Scientist: The target is a PadR family transcriptional regulator from Vagococcus.

Target sequence: MKENKKNNSQGRKRGRKVDSYLLLFLAKKDCYGGELVTMCEELIPNNQFDSAMVYRTLKKLGEESAIISSYKEVDTKMIRFYSMTEYGRTLLQECKKNVLSNIENLNFFLEEYEKLEE

Starting minibinder sequence: SKMERIERLEDQFLRAEERVLERDARARAAYAASGDEELLRRNARRTRFAFAVVEDYYPMELSRVLSQ

Here is the predicted structure of the unmutated complex.
């Protein structure tokens, strides 16, 4: 039975990683939701974030006031864009710190593993 | 007024988004219970299409309102 691999219960942990990438992409420019999904698929190596994770995370970030939405006319269409707020920028800085910390932990694991091969 | 119409369209987007996310959550629960990988893949395609429709419909409605 494969459902116990925590794919469903781990979606929130992936969503937190999704937070970091969405804030990173929005720091570069305003984006619409479908654009962010495509950016995850095309730019993140080994991407596992699907549309539902992206939109769920955008909803959460909006509720936290880390991003806001607005409407822009592009050609003959009004498109819903997301923009990062100043608070969102502070969260992105914390994301960077967390990533650096995790890299240190992963390096420790690899070093200890190599000791087993001695 | 146009502002009231825009507010209604925003509410429609938020409600549609919520419904799509709820349907996705139910499909993931069904996957967790069955282990059916095809169900998970079909849900991912359906969910992406649903969001494309929501984004396309809402901008078109808003543009129509603003052009009046």
């Amino acid at each position: 039975m494969k459902e116990n691999k925590k794919n469903n219960s781990q979606g929130r942990k992936r969503g937190r990683k999704v937070d970091s990438y969405l804030l990173l992409f929005l720091a570069k420019k305003d984006c619409y939701g479908g654009e962010l999904v495509t950016m995850c698929e095309e730019l993140i190596p080994n991407n596992q974030f699907d549309s539902a994770m992206v939109y769920r995370t955008l909803k959460k970030l909006g509720e936290e006031s880390a991003i806001i939405s607005s409407y822009k006319e592009v050609d003959t269409k009004m498109i819903r864009f997301y923009s990062m707020t100043e608070y969102g920028r502070t969260l992105l800085q914390e994301c960077k710190k967390n990533v650096l910390s995790n890299i240190e932990n992963l390096n420790f694991f690899l070093e200890e593993y190599e000791k087993l091969e001695e | 007024s146009k502002m009231e119409r825009i507010e209604r369209l925003e509410d429609q987007f938020l409600r549609a988004e919520e419904r799509v996310l709820e349907r996705d959550a139910r499909a993931r629960a069904a996957y967790a219970a069955s282990g059916d990988e095809e169900l998970l893949r079909r849900n991912a395609r359906r969910t992406r299409f649903a969001f494309a429709v929501v984004e396309d419909y809402y901008p078109m409605e808003l543009s129509r309102v603003l052009s009046q």

Colleague: Every structure and outcome here is a prediction, and none rests on measured binding.

Scientist: Suppose I say that E55P in the binder would impair recognition of the target. True?

Colleague: True, recognition is predicted to suffer badly. The binder's E55, on helix 2, lies against the target's G33 and Y55, and hydrogen-bonds to Y55 and to the backbone of G33 and G34. The mutant has no reliable placement on the target. Proline cannot make those bonds and tends to distort helices, so either effect could be responsible. We keep the starting sequence as the parent sequence.

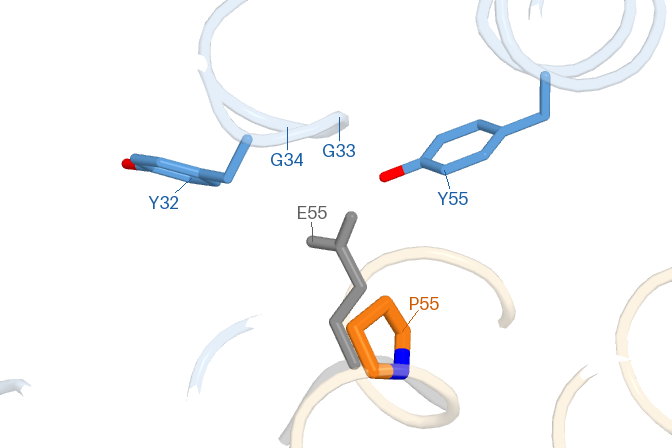
E55P near the target's G33, G34 and Y55, with the old side chain in gray, the new one in orange and target residues in blue. The close-ups each come from a single predicted structure, whose polar contacts are dashed; the text goes by what most predictions agree on, which may be fewer bonds.

Scientist: Is the R48L design expected to keep, gain or lose binding?

Colleague: It is likely to lose binding. The binder's R48, also on helix 2, forms a salt bridge with the target's E41. Leucine has no charge to offer that acid, which may be why the model cannot settle on a complex. The mutation is dropped.

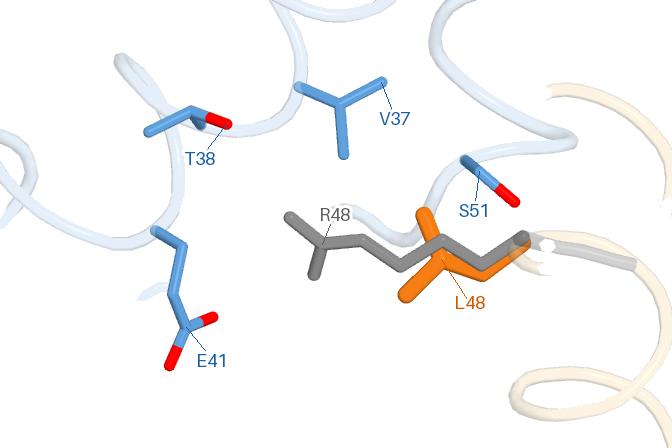
R48L beside the target's V37, T38, E41 and S51.

Scientist: True or false: E10Q+E17D+D24P+F51H strengthens binding.

Colleague: False; predicted binding gets much weaker. On binder helix 1, E10 bonds to the target's Y71 and R80, E17 grazes its Y55, K59 and Y82, and D24 pairs with its R56. On helix 2, F51 rests against the target's S51 and Y55. The design removes two salt bridges, puts proline in a helix and makes a hydrophobic ring polar. No dependable complex emerges, and we cannot single out a cause. The parent sequence stands.

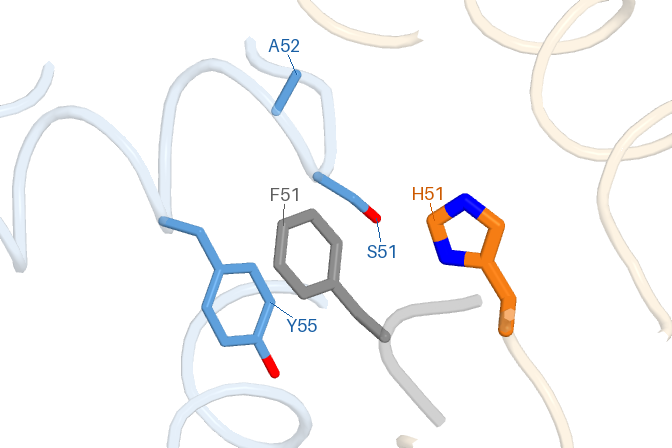
F51H near the target's S51, A52 and Y55, with the variant overlaid on the earlier design's pose.

Scientist: Would F13Y+E18D+A44R+P59G impair recognition?

Colleague: No, predicted recognition improves greatly, and this becomes the parent sequence. On binder helix 1, Y13 lies against the target's R80 as phenylalanine did. Positions 18 and 44 had no lasting contacts, but D18 now forms a salt bridge with the target's K59, and R44, on helix 2, forms one with its D50. The binder's P59 leaned on the target's M78, whereas G59 makes a backbone-to-backbone hydrogen bond with it. The binder's E55 loses its bond to the target's G33. The new charge pairs and closer backbone approach could all help, but we cannot divide the credit.

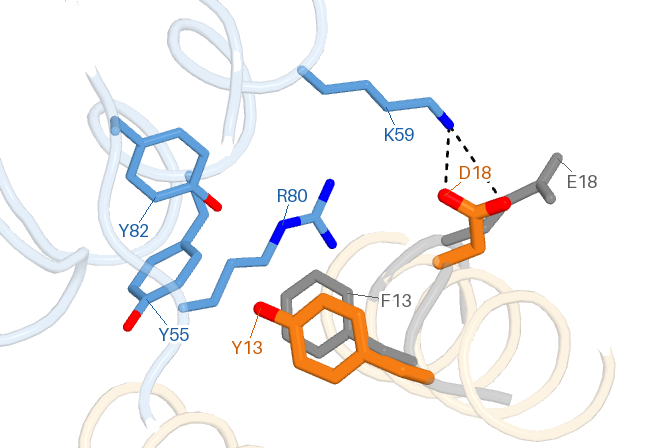
F13Y and E18D with the target's Y55, K59, R80 and Y82.

Scientist: From that parent sequence, should E17A+R28I+A32S+G59D keep, gain or lose binding?

Colleague: A large loss is predicted. On binder helix 1, A17 gives up light contact with the target's Y55 and Y82, I28 gives up a salt bridge with its D50, and position 32 stays out of contact. The binder's D59 touches the target's M78 without glycine's backbone bond, although the binder's S63 gains a bond to that backbone. Salt bridges from the binder's D24 to the target's R56 and from R44 to D50 also vanish. Losing three charge pairs is a plausible explanation, though no single mutation can be blamed. We discard the set.

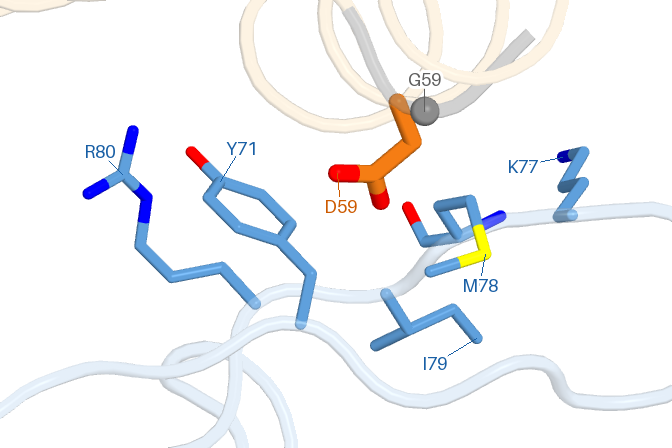
G59D near the target's Y71, K77, M78, I79 and R80.

Scientist: True or false: R48K strengthens binding.

Colleague: False; predicted binding is essentially unchanged. In the parent sequence, R48 pairs with the target's E41 and hydrogen-bonds to its T38. Lysine keeps only the E41 salt bridge, and the binder's D24 loses its pairing with the target's R56. Set beside leucine, this suggests that positive charge is what counts at 48. With nothing gained, arginine stays.

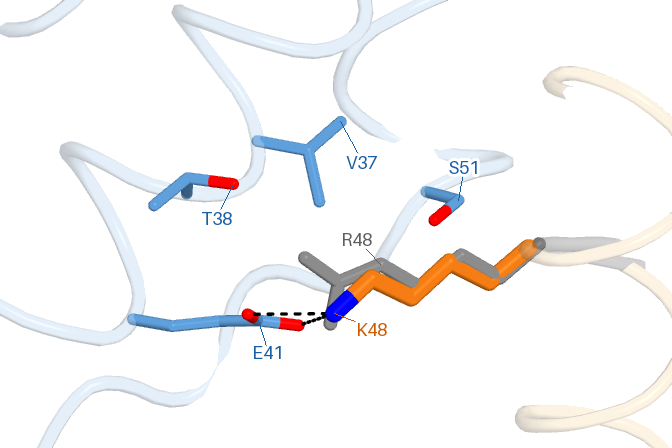
R48K beside the target's V37, T38, E41 and S51.

Scientist: E10G+E17W+R28K+F51Y would impair recognition. Is that so?

Colleague: Yes, severely, according to the prediction. The binder's G10 abandons glutamate's contacts with the target's Y71 and R80. W17 presses on the target's Y55 and K59, and K28 preserves the salt bridge with its D50. The binder's Y51 touches only the target's Y55, where phenylalanine also reached S51 and A52. The binder shifts position, and its Y13 gains a hydrogen bond to the target's R80. The lost glutamate or the added bulk may be responsible, but the design does not separate them. None is carried forward.

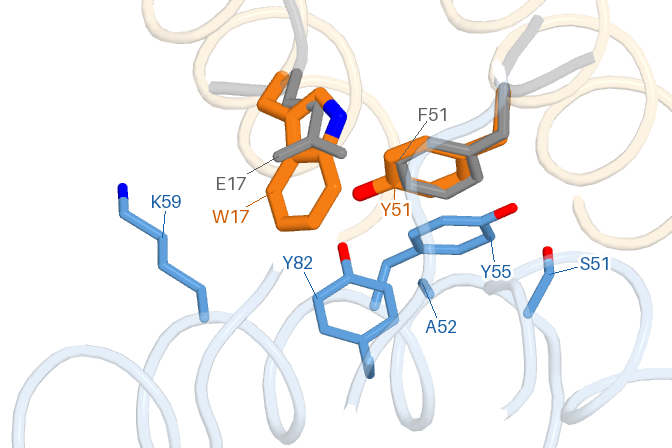
F51Y and E17W among the target's S51, A52, Y55, K59 and Y82.

Scientist: What is expected for G59I: binding kept, gained or lost?

Colleague: Lost, and by a wide margin. The binder's G59 brings helix 2 close enough to bond with the backbone of the target's M78, on a strand. With isoleucine there is no convincing docked arrangement. I infer that a bulky, branched side chain obstructs that approach, so we keep glycine.

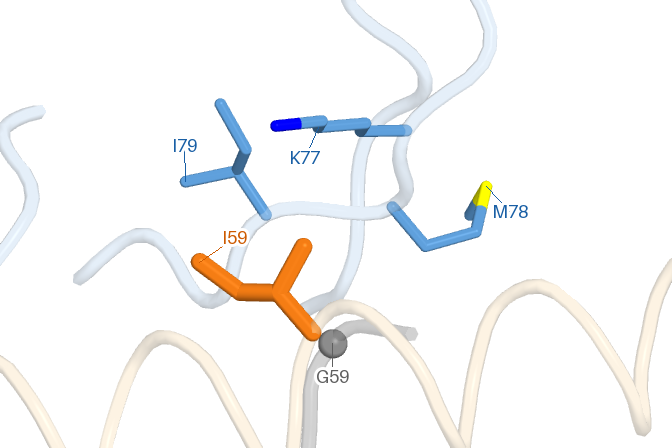
G59I beside the target's K77, M78 and I79.

Scientist: True or false: L21W+A32E+R48Q+F51L strengthens binding.

Colleague: False; modelled binding is far weaker. In the parent sequence, L21 on helix 1 fits against the target's A52 and R56, while A32 makes no regular contact. R48 engages the target's T38 and E41, and F51 covers its S51, A52 and Y55. The mutant cannot be placed with confidence. Tryptophan might crowd the interface, and glutamine removes the charge that seems useful at 48, but neither is tested alone. The parent sequence is unchanged.

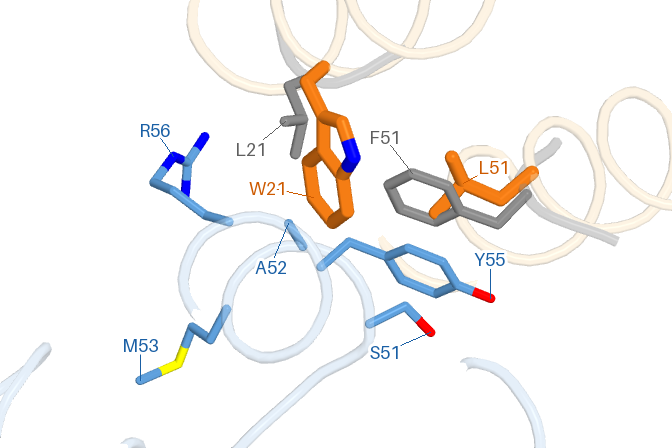
L21W and F51L near the target's S51, A52, Y55 and R56, with the variant overlaid on the earlier design's pose.

Scientist: Would L62S impair recognition?

Colleague: Yes, it is predicted to. The binder's L62, late in helix 2, nestles against the target's Y71 and M78, while serine reaches only M78. Elsewhere, the binder's T47 gains contact with the target's A52 and its S63 bonds to the target's E73, but R48 loses its bond to the target's T38. A small polar side chain probably covers this hydrophobic patch poorly, and we leave it behind.

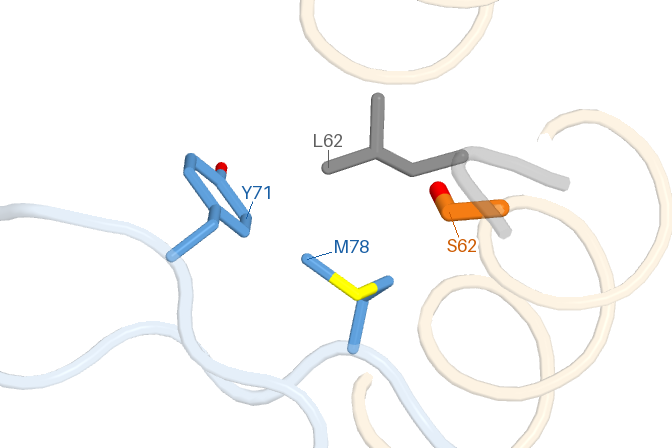
L62S with the target's Y71 and M78.

Scientist: And is L62V expected to keep, gain or lose binding?

Colleague: It is likely to gain binding, and it becomes the parent sequence. Like leucine, valine touches both Y71 and M78 on the target. Yet three binder contacts disappear: G59 with the backbone of the target's M78, M60 with its K77, and S63 with its T76 backbone. A compact hydrophobic group may fit better, but the contacts do not explain the gain. The backbone bond at G59 appears dispensable.

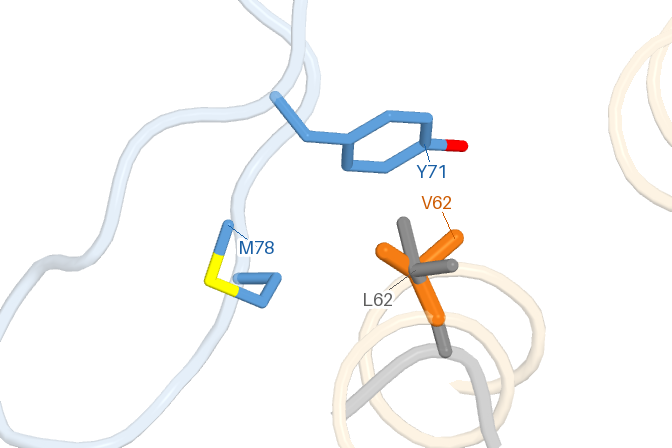
L62V with the target's Y71 and M78.

Scientist: True or false: F51T strengthens binding.

Colleague: False; predicted binding falls sharply. The binder's F51 lies against the target's S51 and Y55, and with threonine no trustworthy complex forms. Threonine is probably too short and polar to cover that surface, and it is less suited to a helix. Phenylalanine stays.

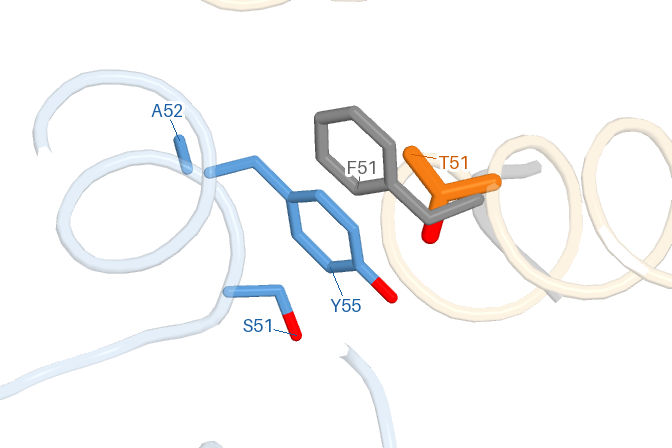
F51T near the target's S51, A52 and Y55, with the variant overlaid on the earlier design's pose.

Scientist: Suppose I say that Y58R would impair recognition. True?

Colleague: True, the predicted damage is large. The binder's Y58, on helix 2, only brushes the target's Y71. Arginine reaches both Y71 and R80 of the target, bringing two positive charges together. The binder's Y13 loses contact with that R80, although E10 gains contacts with the target's Y71 and E55 bonds to its G34 backbone. Repulsion plausibly outweighs the additions, and we retain tyrosine.

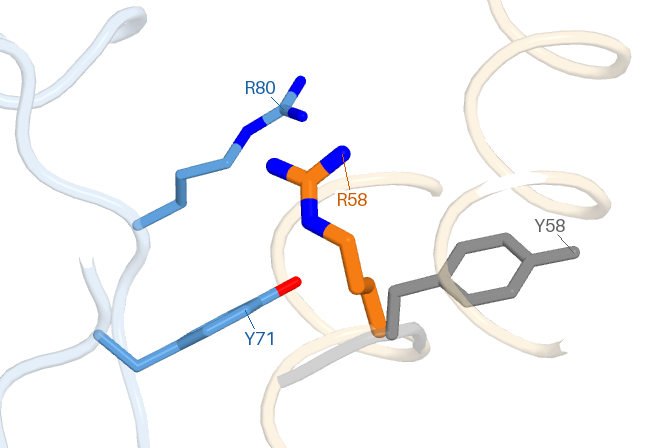
Y58R beside the target's Y71 and R80.

Scientist: Should Y58F keep, gain or lose binding?

Colleague: It is likely to keep it. Phenylalanine skims the target's Y71 just as tyrosine does, which suggests that the hydroxyl contributes little and either uncharged ring will serve. The parent sequence stays as it is.

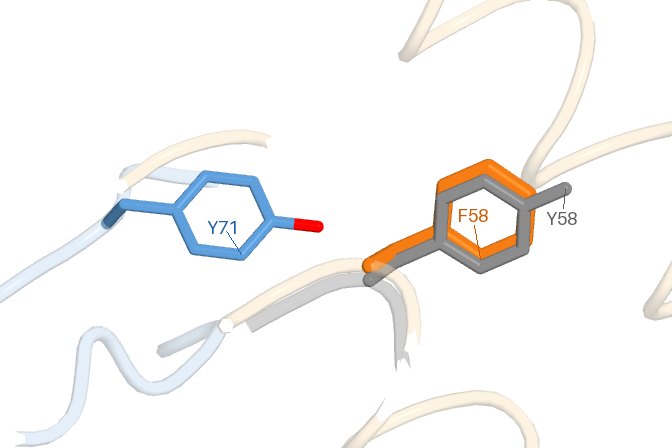
Y58F beside the target's Y71.

Scientist: True or false: E17M strengthens binding.

Colleague: True, predicted binding improves, and we carry it forward. The binder's E17 has only glancing contact with the target's Y55, K59 and Y82. Methionine settles against that Y55, and the binder's R44 gains packing against the target's D50. A flexible hydrophobic chain probably suits the aromatic ring better than a carboxylate does. Tryptophan reached the same ring in a design that fared badly, but three other mutations accompanied it.

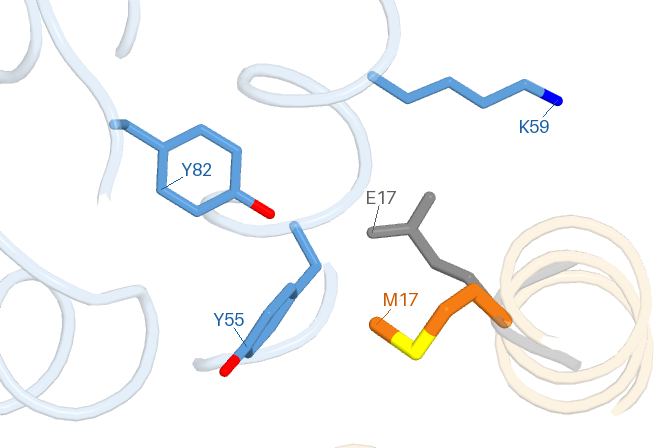
E17M with the target's Y55, K59 and Y82.

Scientist: Would F51L on its own impair recognition?

Colleague: No, predicted recognition holds steady. Leucine keeps contact with the target's S51 and Y55 but not its A52. The binder's T47 now touches that A52, and its L21 gains a backbone hydrogen bond with the target's R56. Given the threonine result, position 51 seems to need hydrophobic bulk, though not necessarily a ring. This also suggests that F51L alone did not sink the earlier combination containing it. With no gain, we keep phenylalanine.

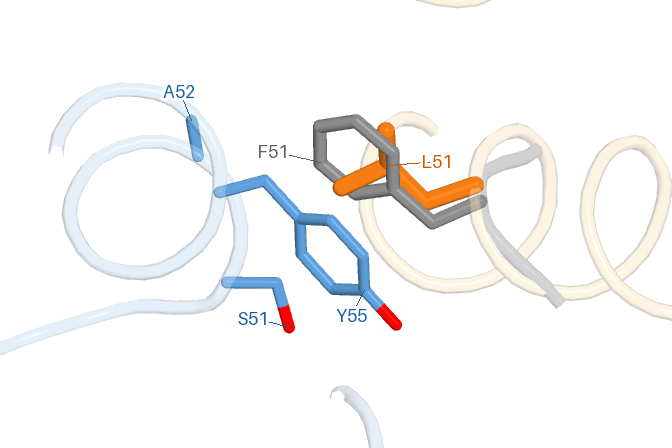
F51L near the target's S51, A52 and Y55.

Scientist: Which design is best overall?

Colleague: The one carrying F13Y+E17M+E18D+A44R+P59G+L62V. It is predicted to bind far better than the starting sequence, and its interface is modelled with confidence.

Final sequence: SKMERIERLEDQYLRAMDRVLERDARARAAYAASGDEELLRRNRRRTRFAFAVVEDYYGMEVSRVLSQ

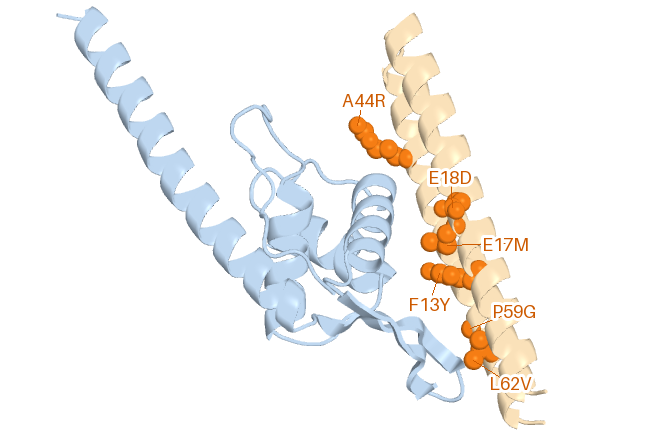
The whole final complex, with the target in pale blue, the binder in pale orange and side chains that differ from the start as orange spheres.

Scientist: What does this target want from a binder?

Colleague: The predictions favor hydrophobic cover surrounded by matched charges. The binder's M17 and F51 meet the target's Y55, with leucine also acceptable at 51. Its L21 meets the target's A52 and R56, its Y13 lies on the target's R80, and its V62 covers the target's Y71 and M78. The binder's E55 adds a hydrogen bond to the target's Y55.

Around these, the binder's acidic E10, D18 and D24 pair with the target's R80, K59 and R56, respectively. Its basic R28 and R44 face the target's D50, and arginine or lysine at 48 faces the target's E41. Of these pairs, only the one at 48 is tested by single mutations.

The predictions also favor an uncharged ring at binder position 58 and glycine at 59. They argue against proline at 55, losing the charge at 48, small polar residues at 51 or 62, branched bulk at 59, and a positive charge at 58 beside the target's R80.